The target was archease, a bacterial protein.

Target sequence: MDYELLDHTADACIRVYGKSIDELFENAACAMMELITDREKINPSQEIEIEVHGENIEELLVHWLQEILFLHEVKKMVFKDFRLNLISETHAKGKAIGEKIDIDKHELSFDIKAVTYHNLKIEPINDKLKVDIVFDV

Starting sequence of the 64-residue minibinder: PPAWRRRENSQEKMRELHPLLREMVARHGDDDYSPFYERFRELMRRIDYMSDEELEAEMEELAA

Modelled complex:
Amino acid sequence: MDYELLDHTADACIRVYGKSIDELFENAACAMMELITDREKINPSQEIEIEVHGENIEELLVHWLQEILFLHEVKKMVFKDFRLNLISETHAKGKAIGEKIDIDKHELSFDIKAVTYHNLKIEPINDKLKVDIVFDV
Amino acid sequence: PPAWRRRENSQEKMRELHPLLREMVARHGDDDYSPFYERFRELMRRIDYMSDEELEAEMEELAA
């Protein structure tokens, strides 16, 4: 299981796993998009390149997810897949792959307003990485 | 610099950016290369390191 929804009284909270930082970030983006819409209904026909910076790895994760939300709002797109190439703990490049929102096809659920830093910490667990992410919805 | 950001009211400030972005989309469309969106991206990148006064001024300029 690459992620699970945690019960949280005020916001949406997810737990994400990955074998590497690249996979963790990709899985976090997929999980965030699943909150917004059914990813199975997204055709991965268009790519957008993403470049983000942060002061540390947790901030880099937030900026990665925030950029995806920004593109979702501005380009009116939903994304099926993500690729991330970690340059350093403060710099990453990647891609979001999806299509324009089609209101007859895509049912938008959560209106994610922000990615929060609430208890945000990437931790090793066994041979994986784990992070809990709280979204302001 | 402080640990890794000014954490006071970070969530509140990030939440405030959401309606601003929607207003900008209504006015400026979907050309994310426009100077308005580049300025918004810079704001997102630096929000945790700006004073409240700097942030409010930037948001007012983008909202105008």

The site centered on a target helix with a hydrophobic patch, F70 and V74, bordered by the charged E67, E73 and K75. It extended to E55 and E59, the stretch from D111 to H118, and D136. All structures and outcomes here were computed, so they are plausible predictions that no measurement has confirmed.

## Trial 1

The binder substitutions were P to T at position 2, Q to D at position 11 and Y to D at position 33. Only Q11 had a steady contact, resting on target T116. The change seemed to help predicted binding, and this design became the running best. Binder D11 kept T116 and added a hydrogen bond to the target's Y117 backbone, while binder R6, M14 and R15 gained contacts with target Y117, A114 and K113, respectively. Helix 1 may have seated better, though no single substitution could be credited.

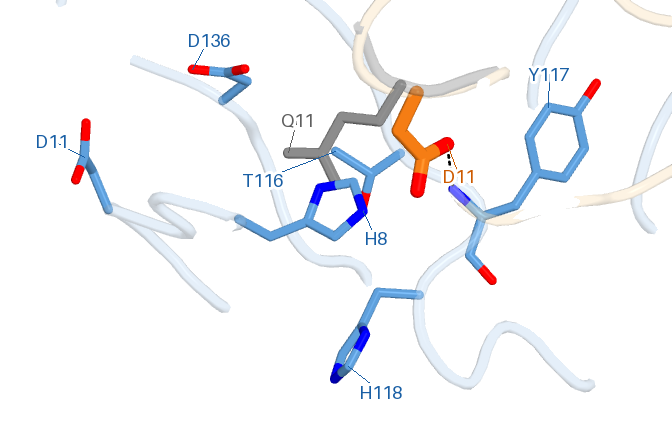
Q to D at binder position 11, with the old side chain gray, the new one orange, and target residues including T116 and Y117 blue. Throughout, dashed lines are the polar contacts of just the one model drawn; only those that persist from model to model count as bonds in the text.

## Trial 2

D to M at position 30 came with Y to E at position 37. The binder's loop residue D30 had bonded to target K75 and K100, and Y37 in helix 2 had covered target F70 and V74. Against the target, the pair made for a far worse predicted binder and was dropped. M30 traded its polar bonds for contact with V74, while E37 stayed on the patch and paired with K75. Losing the loop's anchors, or placing a charge on hydrophobic surface, probably outweighed that new salt bridge.

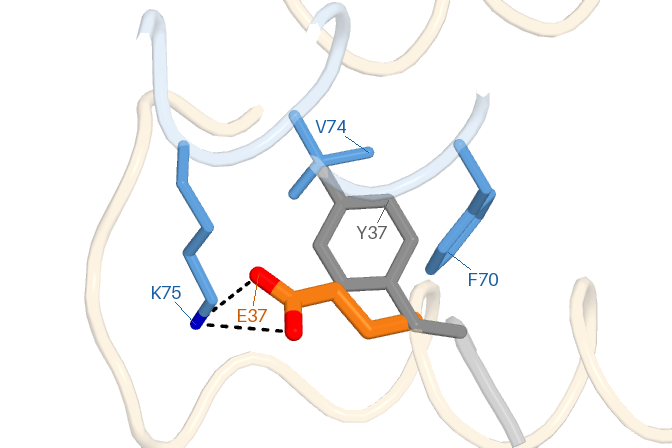
Y to E at position 37, beside target F70, V74 and K75.

## Trial 3

This trial combined P to D at position 19, V to I at position 25 and P to A at position 35. V25, in helix 1, had touched target V74; neither proline had a steady partner. The modeled complex suggested much looser binding than the running best. I25 also reached target E73, but the binder's D30 lost its hydrogen bond to K75 and its D32 left F70. The extra bulk or the proline replacements may have shifted that loop.

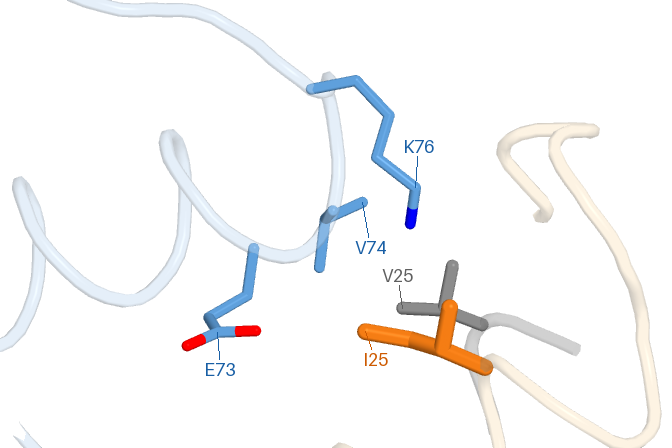
V to I at position 25, with target E73, V74 and K76.

## Trial 4

D to A at position 52 and L to F at position 55 altered helix 3, where neither residue had engaged the target. The change seemed to hurt in the prediction. The new side chains also stayed off the interface, while binder R6, M14 and R15 each lost a contact, suggesting an indirect effect through the fold.

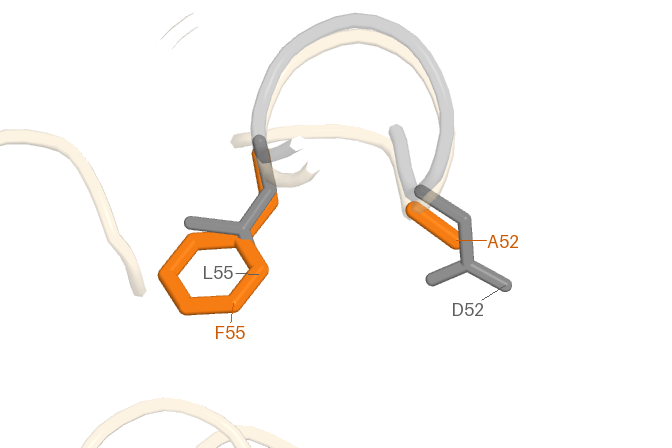
D to A at position 52 and L to F at position 55, with no target residue near enough to draw.

## Trial 5

E to L at position 12, which had no steady contact, accompanied Y to L at position 37, which had lain across target F70 and V74. Together they made for a much poorer binder in the model. L37 reached only V74, and binder R6 lost target E59 and Y117. Leucine probably could not span the patch as tyrosine did, although position 12 may have contributed.

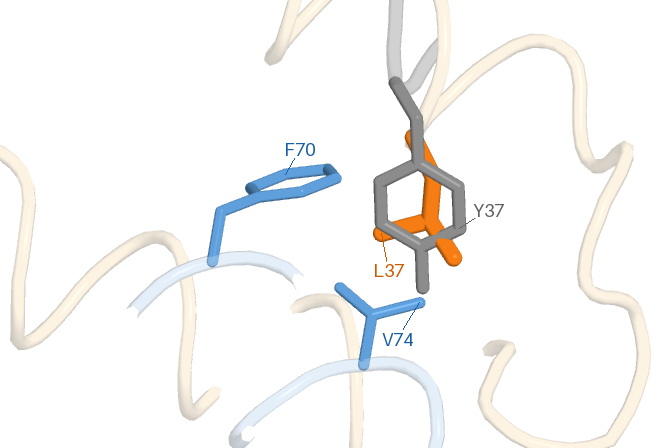
Y to L at position 37, beside target F70 and V74.

## Trial 6

Next came R to N at position 5 and L to M at position 21. R5 had grazed target E55, and L21 in helix 1 had nestled against target F70, E73 and V74. The modeled complex pointed to far weaker binding. N5 had no steady partner and M21 lost V74, so branched leucine may have fitted the patch better than flexible methionine.

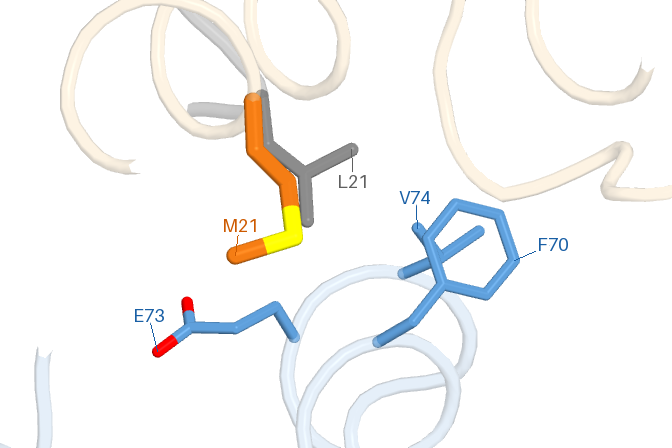
L to M at position 21, with target F70, E73 and V74.

## Trial 7

The substitutions were D to S at position 11 and D to M at position 48. Both aspartates had hydrogen-bonded to target Y117, with binder D11 also touching T116 and D48 lying near the like-charged target E59. The change seemed to do little to predicted binding, and the running best stood. S11 kept T116 and M48 leaned on Y117, but both hydrogen bonds vanished, as did binder R6's contacts. Either these were dispensable, or new packing and reduced repulsion made up for them.

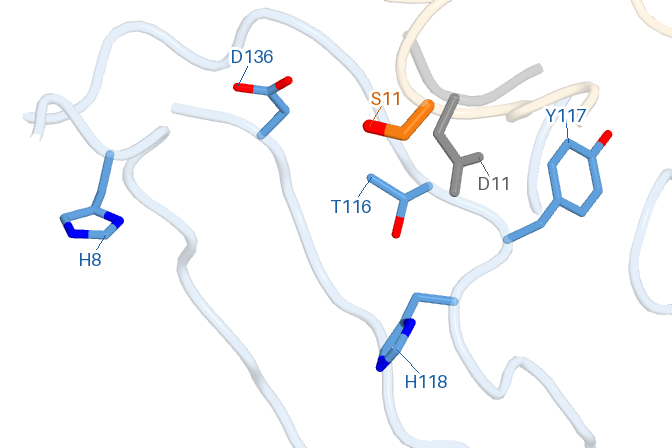
D to S at position 11, near target T116, Y117 and H118.

## Trial 8

This trial made Y to W at position 37, F to T at position 40 and Y to H at position 49. Y37 and F40 had both pressed on target F70, and the loop residue Y49 had met target E55 and E59. The set made for a far worse predicted binder. It could not be placed reliably on the target, so contacts offered no explanation, though disrupted aromatic packing was a plausible cause.

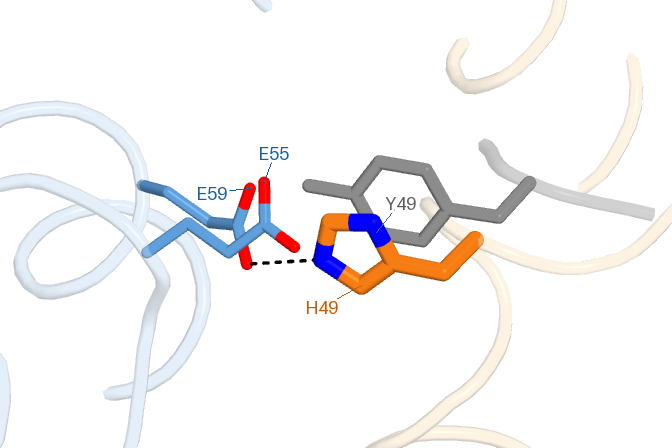
Y to H at position 49, with target E55 and E59.

## Trial 9

F to I at position 36 and R to N at position 46 replaced two helix 2 residues with no steady target contact. The modeled complex suggested tighter binding, and this design became the running best. Neither new residue engaged the target, so contacts did not explain the gain. The pair may have helped the binder hold its shape.

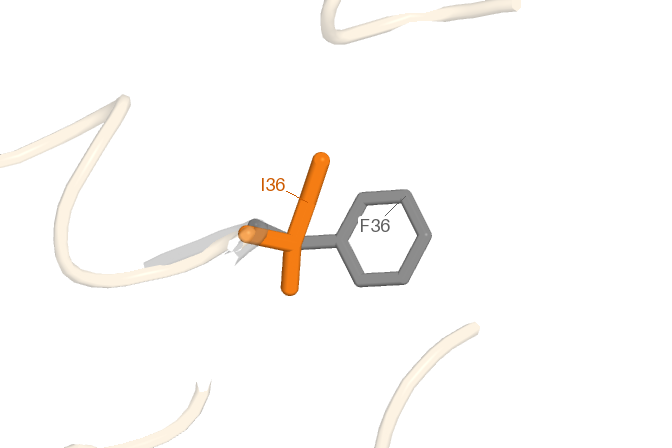
F to I at position 36, with no target residue within drawing range.

## Trial 10

S to A at position 10 joined R to K at position 41 and M to Y at position 44. S10 had brushed target Y117; in helix 2, R41 and M44 had flanked target F70, with R41 also pairing with target E67. The change seemed to hurt predicted binding badly. A10 lost its contact, K41 kept the salt bridge but no longer lay along E67, and Y44 added target Q66. Lysine may have been a poor stand-in for arginine's broad, flat tip, or tyrosine too bulky.

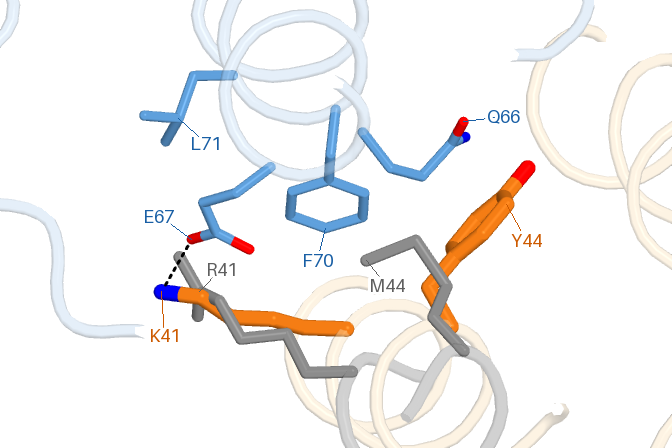
R to K at position 41 and M to Y at position 44, with target Q66, E67 and F70.

## Trial 11

The substitutions were M to S at position 14, L to Y at position 21 and F to A at position 40. M14 had touched target Q66 and A114, while L21 and F40 had shared target F70. These made for a much worse binder in the computation, with no dependable bound arrangement. Shrinking two hydrophobic side chains and enlarging a third probably spoiled the binding face.

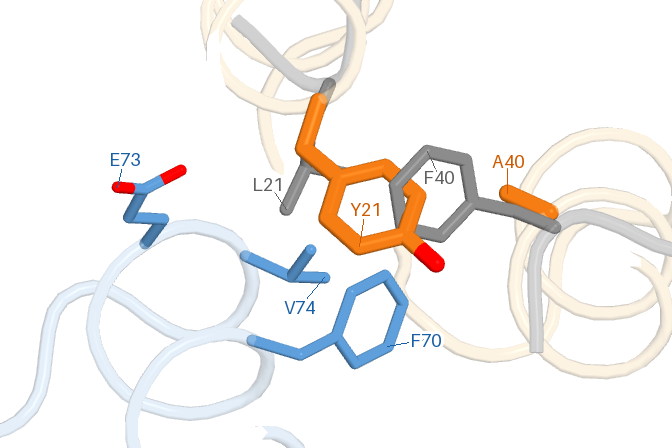
L to Y at position 21 and F to A at position 40, with target F70, E73 and V74.

## Trial 12

V to I at position 25 and M to Y at position 44 returned as a pair, replacing residues that had rested on target V74 and F70, respectively. The modeled complex indicated looser binding than the running best. I25 added target E73 and Y44 added target Q66, while binder H18 switched its hydrogen bond from target D111 to E73. The larger side chains may have nudged helix 1 out of place.

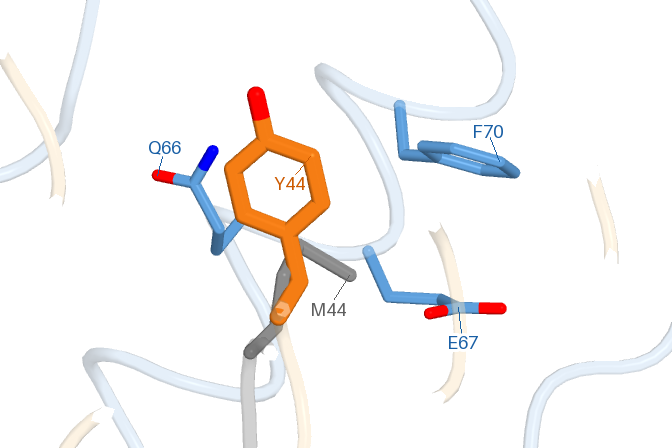
M to Y at position 44, beside target Q66, E67 and F70.

## Trial 13

This trial combined D to K at position 11, L to F at position 21 and Y to W at position 37. Binder D11 had met target T116 and Y117, and the other two had covered the hydrophobic patch. The change seemed very harmful in the prediction, and no trustworthy complex emerged. Larger rings may have crowded the patch, but the charge reversal could also have mattered.

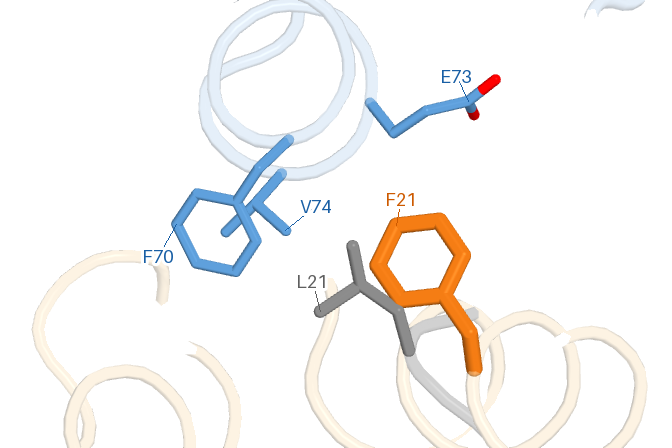
L to F at position 21, with target F70, E73 and V74.

## Trial 14

A to R at position 3 came with H to S at position 18 and R to K at position 41. A3 had no steady partner, H18 had met target D111 and K113, and R41 had engaged target E67 and F70. The three made for a far weaker predicted binder. R3 paired with target E55, but S18 lost the hydrogen bond to D111, K41 again lost packing against E67, and binder M44 left F70. A salt bridge near the chain's end probably could not repay those central losses.

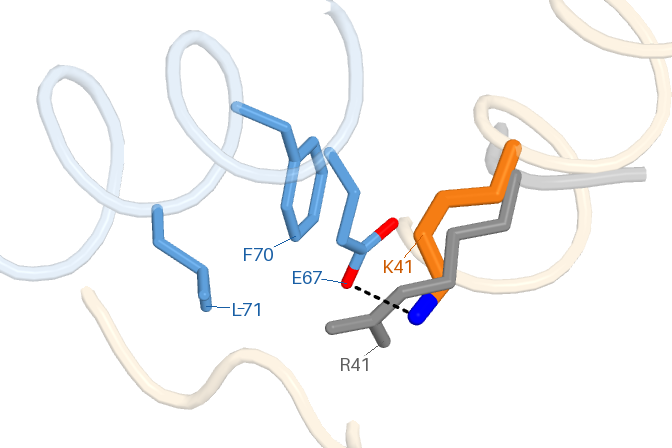
R to K at position 41, near target E67, F70 and L71.

## Trial 15

The substitutions were R to I at position 6, R to V at position 22 and D to E at position 30. All three had formed salt bridges to the target: R6 with E59, R22 with E73 and D111, and D30 with K100. The modeled complex suggested weaker binding. I6 lost contact, V22 only skimmed E73, and E30 kept K100 and reached target V74 but lost the backbone bond to K75. The missing arginine salt bridges were a likely cost.

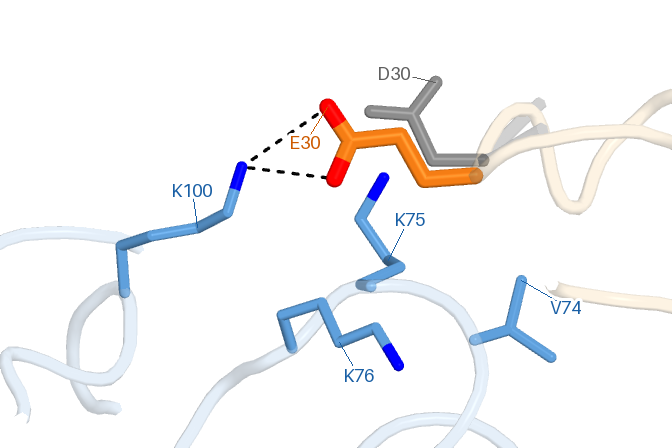
D to E at position 30, with target V74, K75 and K100.

## Trial 16

L to Y at position 21 and M to R at position 44 replaced two residues that had bordered target F70. The change seemed to damage predicted binding severely. Y21 lost target V74, and R44 left F70 for target Q66 and E67. The new polar bonds apparently did not replace hydrophobic coverage.

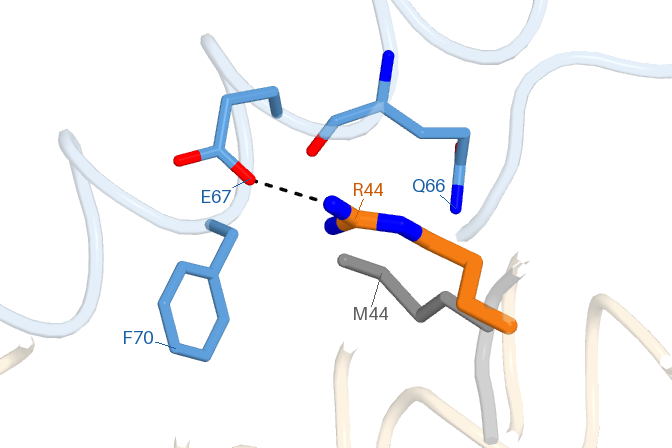
M to R at position 44, beside target Q66, E67 and F70.

## The resulting design

The best design came from trial 9 and was predicted to bind far better than the start. It carried only the substitutions of trials 1 and 9, giving binder T2, D11, D33, I36 and N46.

Final sequence: PTAWRRRENSDEKMRELHPLLREMVARHGDDDDSPIYERFRELMRNIDYMSDEELEAEMEELAA

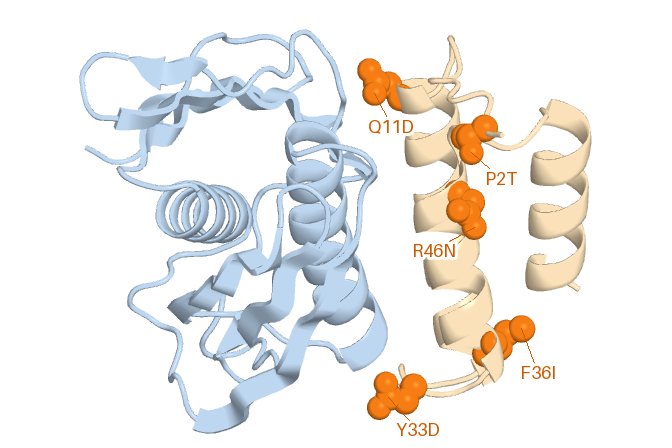
The whole final complex, with the target pale blue, the binder pale orange, and side chains differing from the start as orange spheres.

## What this target wanted

The predictions favored a closely fitted hydrophobic face over target F70 and V74: aliphatic L21 and V25, aromatic Y37 and F40, and flexible M44 on the binder. Around it they favored polar partners, pairing binder H18 with target D111, R22 with E73 and D111, R41 with E67, and D30 with K75 and K100. Binder R15 and D32 also formed salt bridges but were never varied, and the hydrogen bonds to target Y117 appeared more negotiable.

Since substitutions always came in groups, each preference remained an inference. The predictions favored exploring positions off the interface, with care, and avoiding extra bulk or charge over the patch, smaller replacements for its aromatic partners, and shorter side chains at binder positions 18, 22 and 41.